Fitting an antibody to a Bacteroides DUF4248 protein

A site that mixes charged and nonpolar side chains poses a chemical problem: covering the nonpolar ones is favorable, but covering a charge strips away water that the binder must somehow replace. The target here, a DUF4248 domain-containing protein from Bacteroides, presents such a mixture on its helices and loops. The binder is an antibody Fv. All structures and all gains or losses in binding are computed, and none has been checked by experiment.

The target sequence, which may be one domain of the protein: MKEVNFDWLLQGCHPLSEVAQAYFPCMHNSSAVRSFRKHVKEIVDLYAGLLEVGYTDQITILTPLQIAVLIRHLGLPNQARREMEQ

The starting Fv: VH: EVQLVQSGAEVKKPGESLKISCKGSGYDFTTSFIGWVRQMPGKGLEWMGDILFLGSLTTYSEKFKVQVTISADKSISTAYLQWSSLKASDTAMYYCARYVYSDPLGGGWRMAYWGQGTLVTVSS VL: DIVMTQTPLSLSVTPGQPASISCRSSQSLLHINGNNVLHWYLQKPGQSPQLLIYKASNRASGVPDRFSGSGSGTDFTLKISRVEAEDVGVYYCSQSYSTRWTFGQGTKVEIK

The two are predicted to dock like this:
Amino acid sequence: MKEVNFDWLLQGCHPLSEVAQAYFPCMHNSSAVRSFRKHVKEIVDLYAGLLEVGYTDQITILTPLQIAVLIRHLGLPNQARREMEQ
Amino acid sequence: EVQLVQSGAEVKKPGESLKISCKGSGYDFTTSFIGWVRQMPGKGLEWMGDILFLGSLTTYSEKFKVQVTISADKSISTAYLQWSSLKASDTAMYYCARYVYSDPLGGGWRMAYWGQGTLVTVSS
Amino acid sequence: DIVMTQTPLSLSVTPGQPASISCRSSQSLLHINGNNVLHWYLQKPGQSPQLLIYKASNRASGVPDRFSGSGSGTDFTLKISRVEAEDVGVYYCSQSYSTRWTFGQGTKVEIK
């Protein structure tokens, strides 16, 4: 189930590090988190949307609503990309 | 194959309510967006808003956010566009579209699959 | 909201001749990831719109190579190298750069 899709991402709260590694799968955990936070800040509409729903630069747990905002702007890590190639 | 099938044409009077539907098949809708587009007679396309089925996250065009409600029932893969009180100026063709994207790190959502349209006519 | 301005609004073309449509945005559509978040749609008479070009220059599946898109930032162009009868319809540019999407006014392409 988890190998093929990211439905688990939208169920419950998740550690930011887990979500960051889904988007940056070839990085060490600390590097993935750093890249994720940098990327989020650089996309103005995404960062603003996350702040509206409780995100801060210090947060380590993402809520379902915060993850939904991420998906709106970034798509799902691998599954959404495969849908586009169809 | 991906298909979006919209509900049939409607003829209504001003002040009546209406809810039109867009049912998807042929892919996993839980992680997809459905957008709504209005086309007034003889006019261009106007984006009205969209919904992500998972979490029911909606986004509205500023023009339409107090005029319509976008909702979904993910158990039947269906998105809805709803008016509480129709006006003659709501006469238009309404399309639903499924978004796709190419990059997981942002940018590039676009309307790759379209429904057949629902003609709504509101007249006295 | 980002305003999308198309020129011309109407175009009459002899079959086999080229056509060019311009789209200008009120602000840059160049995303931090290097993509221009500008798309082209075609609505043939009596049909739903269809995706033609995405991210300024990429042809959607099944779109003939006589269609090409170019441009960056605020200025974009759709070209049809040799217009055919089946290319008749209204062409729209659209941006999905911001949270609130917008379309251009449309360019009606007809055969002389």

HC and LC mark the binder's heavy and light chains, and numbering is sequential along each chain. In the starting model, HC F33, D50, L57, T59 and W109 surround target R72, while the light chain meets target E42, I43 and D45. Each round is compared with the parent sequence, meaning the best design up to that point.

Round 1 makes the replacements HC D50M + Y101M. HC D50 forms a salt bridge with target R72, and HC Y101 lies against target G75 while hydrogen bonding to the backbone of target L76. Provided this pair is present, the binder's hold is predicted to loosen greatly, so the parent sequence stays. The variant cannot be placed reliably on the target. Leaving the arginine without its countercharge is a plausible cause, but the two replacements are not tested apart.

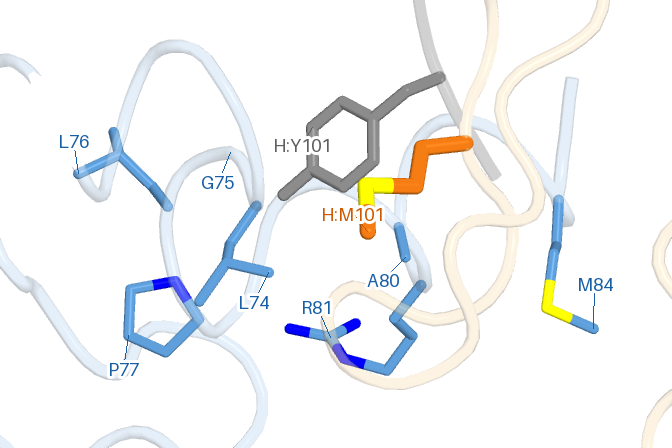
HC Y101M is shown with the old side chain in gray, the new one in orange, and target residues including L74, G75 and L76 in blue. Here and below, any dashes link polar atoms that lie close in one sampled model; a bond that most other predictions lack is treated as absent in the text.

Round 2 tries HC L105V, shortening a leucine that touches target Y23, F24 and H39. If this replacement goes ahead, the parent sequence is expected to be roughly matched as a binder, and it is not adopted. Valine reaches only target F24, while HC L52 gains contact with target I71. A smaller nonpolar group seems sufficient at this aromatic patch.

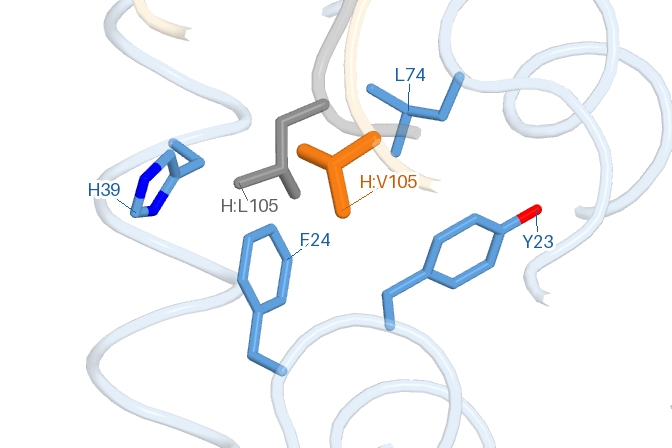
HC L105V is shown with target Y23, F24, H39 and L74.

Round 3 tries HC S32V, at a serine with no persistent target contact. The replacement appears inconsequential for predicted binding, and serine stays. The binder shifts and HC L52 meets target I71, but valine finds no steady partner either, which probably explains the indifference.

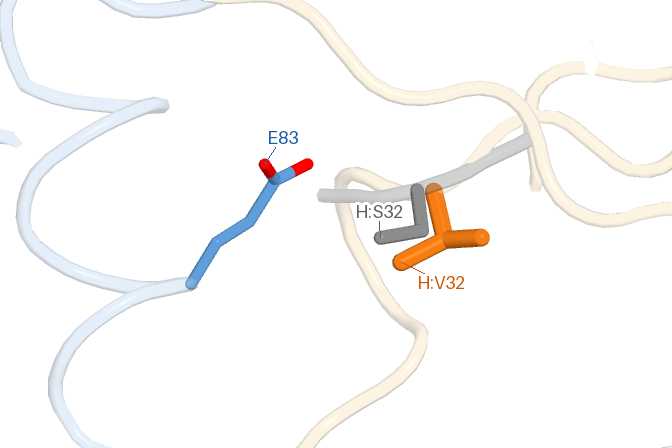
HC S32V is shown with target E83.

Round 4 introduces HC G107E in CDR-H3, the third heavy-chain binding loop, where glycine grazes target H73. In predicted binding, the variant is impaired, and it is set aside. No dependable model of the complex emerges, so contacts cannot supply a reason. The loop may need glycine's backbone freedom, or may tolerate a charge poorly here.

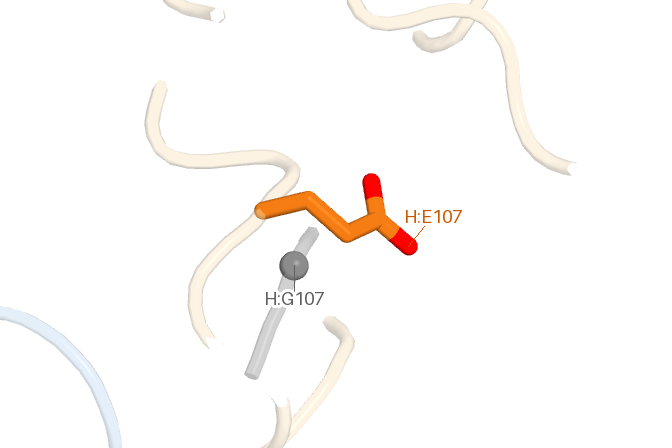
HC G107E is shown with no target residue near enough to be drawn.

Round 5 tries HC T31I, at a CDR-H1 threonine resting on target L76. In its presence, modelled binding appears essentially unaffected, and threonine stays. Isoleucine touches both target L10 and L76. As the binder shifts, HC Y101 engages target L74 and HC W109 leaves target G75, so gains and losses may cancel.

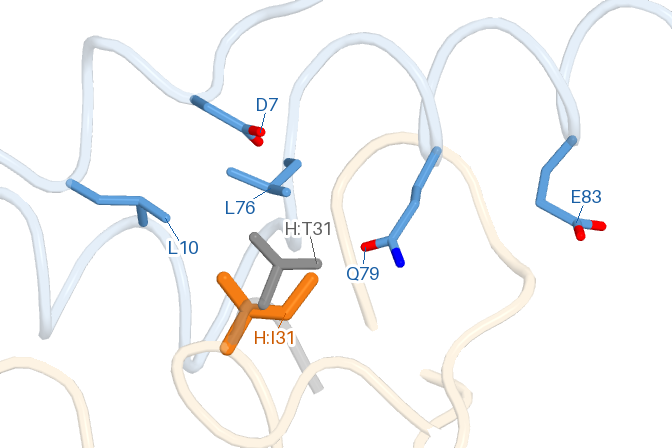
HC T31I is shown with target D7, L10, L76, Q79 and E83.

Round 6 combines HC D28T + L57G. The aspartate has no steady partner, while the leucine covers target A68 and R72. Provided both replacements are present, the predicted grip stays about the same, and neither is kept. Neither new residue makes a lasting contact, but the binder resettles, with HC F33 and L52 against target I71 and LC W101 against target R72. That packing may make up for the missing leucine.

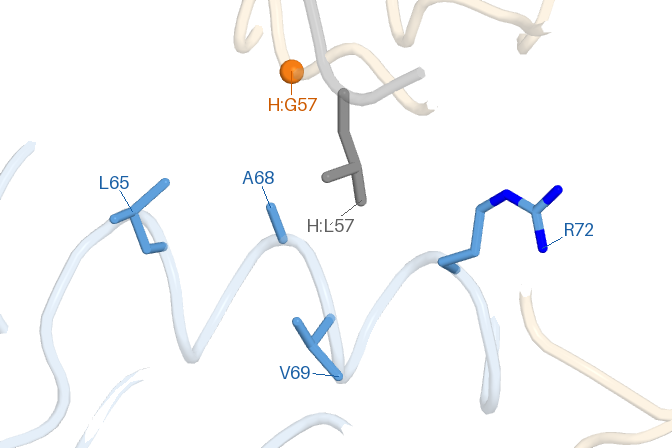
HC L57G is shown with target L65, A68, V69 and R72.

Round 7 tries HC R110Q, neutralizing a CDR-H3 arginine that makes no consistent target contact. If it goes ahead, the variant is predicted to bind about as well as the parent sequence, which stands. Glutamine is equally unengaged. In a shifted pose, HC W109 gains target I71 and LC T99 loses its backbone hydrogen bond to target D45. The positive charge here seems dispensable.

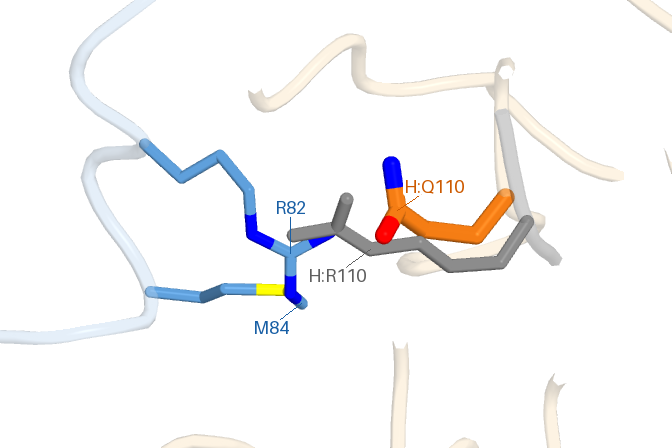
HC R110Q is shown with target R82 and M84.

Round 8 combines HC R98D + W109D. The arginine forms a salt bridge with target E83, and the tryptophan covers target G75 and hydrogen bonds to the backbone of target R72. The pair appears severely detrimental to predicted binding and is dropped. There is no trustworthy pose to inspect. One aspartate could repel target E83, and the other lacks tryptophan's broad ring and hydrogen-bond donor, so either or both could be responsible.

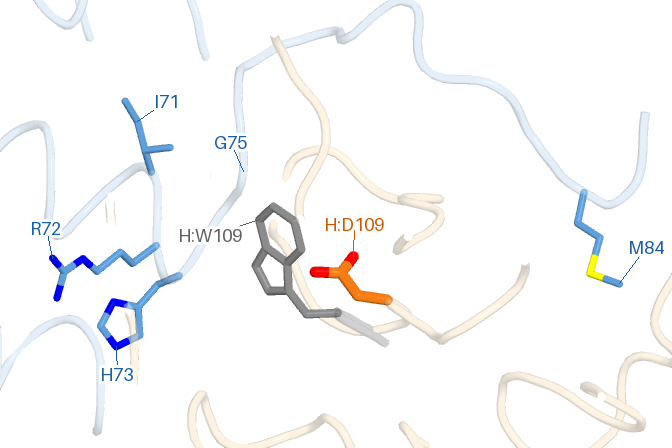
HC W109D is shown with target I71, R72, H73, G75 and M84.

Round 9 introduces HC G55E, at a CDR-H2 glycine with no steady target contact. Binding-wise, the variant is predicted to be improved, and it becomes the parent sequence. Glutamate lies against target P64, L65 and A68, and HC T31 gains contact with target I71. Because these helical residues are nonpolar, the benefit probably comes from packing by glutamate's methylene groups, and no salt bridge is seen for it.

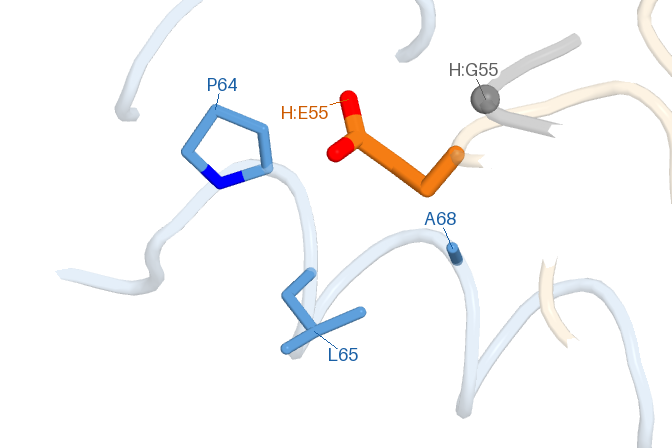
HC G55E is shown with target P64, L65 and A68.

Round 10 tries HC D103N, at a CDR-H3 aspartate that only brushes target L74. In its presence, computed binding appears diminished, and aspartate stays. Asparagine brushes the same residue, while LC H31 gains target I43 and LC S61 gains target Q86. These contacts do not explain the loss, although the similar shapes of the two side chains suggest that the charge matters.

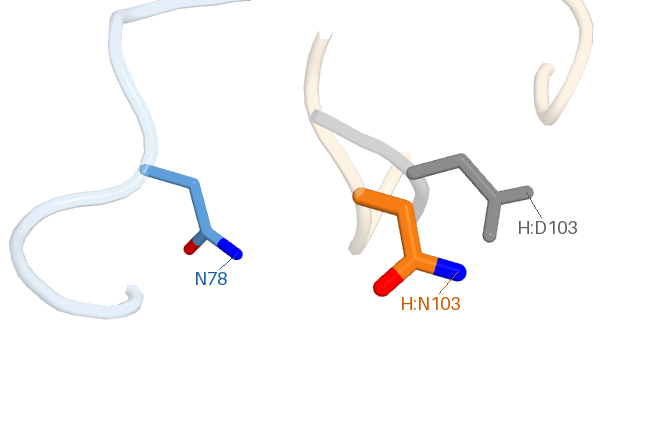
HC D103N is shown with target N78.

Round 11 combines HC Y101N + LC Y97L. In the current parent sequence, HC Y101 lies on target L74 and G75 and hydrogen bonds to the backbone of the former, while LC Y97 skims target D45. Provided both replacements are present, the hold is predicted to tighten, and both are carried forward. LC L97 now sits against target V44, whereas HC N101 makes only glancing contact with target L74, Q79, A80 and E83. HC W109 moves its hydrogen bond from the backbone of target R72 to that of H73, and HC L105 loses target H39. The new leucine contact may help, or the smaller asparagine may let CDR-H3 settle, but neither can be credited alone.

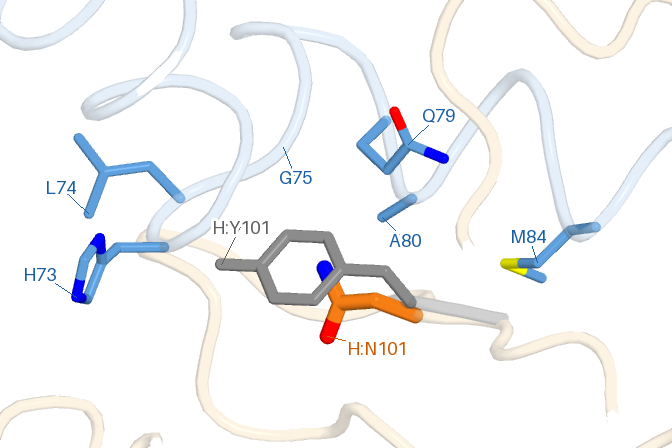
HC Y101N is shown with target residues including L74, G75, Q79 and A80.

Round 12 combines HC T30I + L52R. The threonine scarcely reaches target L10, and the leucine presses against target A68 and R72. If this pair goes ahead, the parent sequence is predicted to be the better binder by far, so it is retained. The variant has no reliable bound arrangement. Placing a positive charge beside target R72 is a likely difficulty, though HC T30I may contribute.

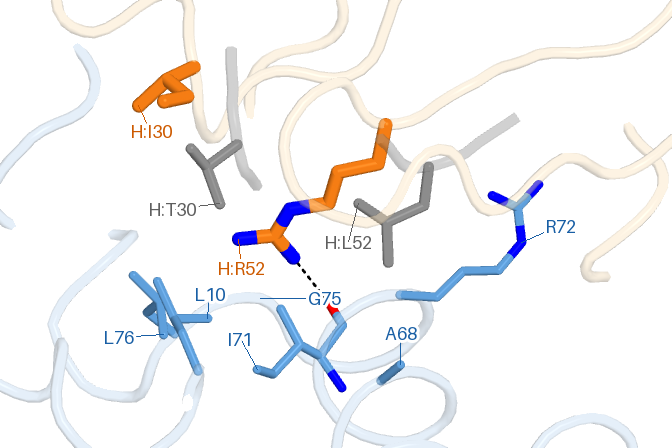
HC T30I + L52R is shown with target residues including L10, A68, I71 and R72.

Round 13 tries LC S98K, at a CDR-L3 serine that hydrogen bonds to target D45. The replacement appears detrimental to modelled binding and is not kept. Despite its opposite charge, lysine hardly engages the aspartate. LC L97 also loses target V44, LC T99 loses target H73 and HC E55 loses target P64, although HC L105 regains target H39. Lysine is probably too long for a partner that serine already reaches.

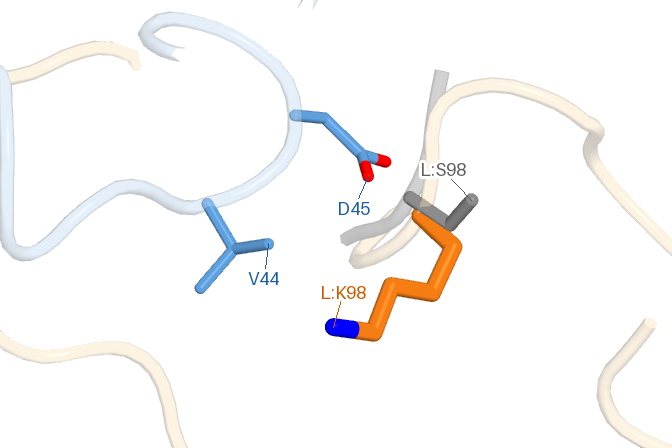
LC S98K is shown with target V44 and D45.

Round 14 tries HC F33I, at a CDR-H1 phenylalanine lying against target R72. In predicted binding, the variant is improved, and it becomes the parent sequence. Isoleucine keeps that contact, while HC T59 loses its hydrogen bond to target R72 and LC T99 loses its packing against target D45. The contacts do not account for the gain, but a smaller side chain may ease crowding around the arginine.

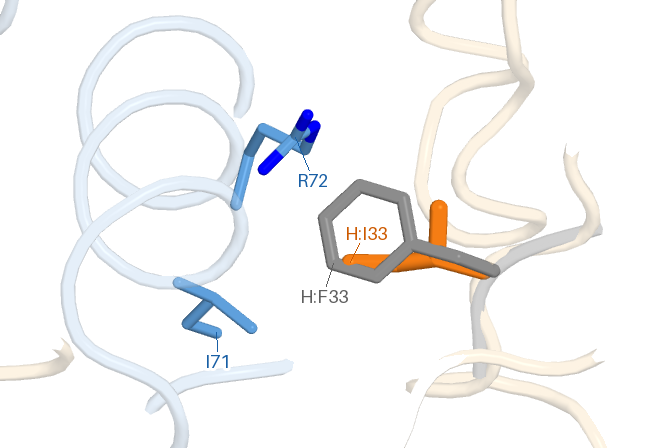
HC F33I is shown with target I71 and R72.

Round 15 tries HC I33Y, replacing that same isoleucine beside target R72. In its presence, predicted binding appears greatly diminished, and isoleucine stays. Tyrosine touches the arginine and hydrogen bonds to its backbone. The contacts lost in the previous round return and HC L54 gains target I71, while HC L52 loses target A68. Added contacts evidently need not mean a better fit. The predicted order of isoleucine, then phenylalanine, then tyrosine suggests limited room, perhaps with a further cost for burying a hydroxyl.

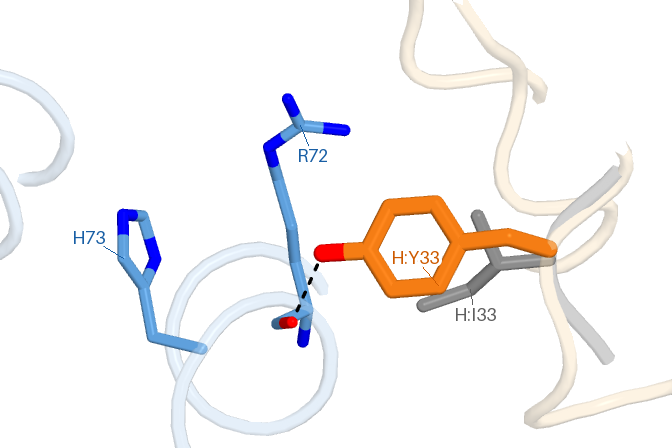
HC I33Y is shown with target R72 and H73.

Round 16 combines HC D50E + P104E. The aspartate pairs with target R72, and the proline has no steady target contact in the current parent sequence. Provided both replacements are present, binding is expected to hold roughly level, and neither is adopted. HC E50 keeps the salt bridge and also lies against the arginine, while HC E104 finds no partner. HC W109 gains a hydrogen bond to the backbone of target R72, and HC L57 loses contact with that residue. Either acid seems able to supply the countercharge.

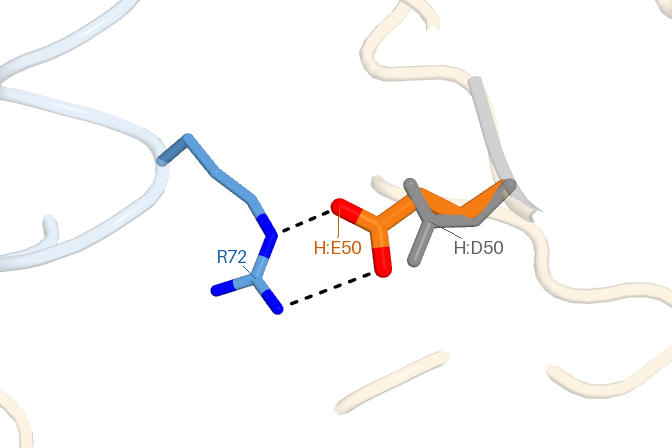
HC D50E is shown with target R72.

The best design of the series carries HC F33I + G55E + Y101N and LC Y97L. It is predicted to bind far better than the starting Fv, and its interface is modelled with confidence.

Its sequence: VH: EVQLVQSGAEVKKPGESLKISCKGSGYDFTTSIIGWVRQMPGKGLEWMGDILFLESLTTYSEKFKVQVTISADKSISTAYLQWSSLKASDTAMYYCARYVNSDPLGGGWRMAYWGQGTLVTVSS VL: DIVMTQTPLSLSVTPGQPASISCRSSQSLLHINGNNVLHWYLQKPGQSPQLLIYKASNRASGVPDRFSGSGSGTDFTLKISRVEAEDVGVYYCSQSLSTRWTFGQGTKVEIK

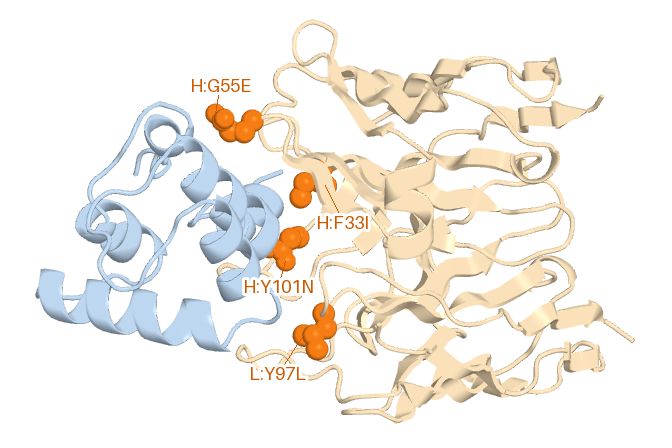
The whole final complex is shown with the target in pale blue, the binder in pale orange, and the side chains that differ from the start as orange spheres.

The predictions favor a binder that gives target R72 an acidic partner at HC 50 and compact nonpolar neighbors, with isoleucine at HC 33 and leucine at HC 52. They also favor a side chain at HC 55 that reaches target P64, L65 and A68, as glutamate does. In the best model, HC W109 and G106 hydrogen bond to the backbone of target H73 and L74, respectively, and HC 105 covers target F24, a job that leucine or valine can do. The light chain sets nonpolar LC I32 and L97 against target I43 and V44, and the short polar LC S98 and T99 against target D45.

The predictions disfavor an aromatic ring at HC 33, especially tyrosine, as well as lysine at LC 98, glutamate at HC 107 and asparagine in place of HC D103. On the less direct evidence of paired replacements, they also argue against removing the acid at HC 50, putting arginine at HC 52, or turning HC R98 and W109 into acids. Overall, they favor paired charges and side chains sized to the space available.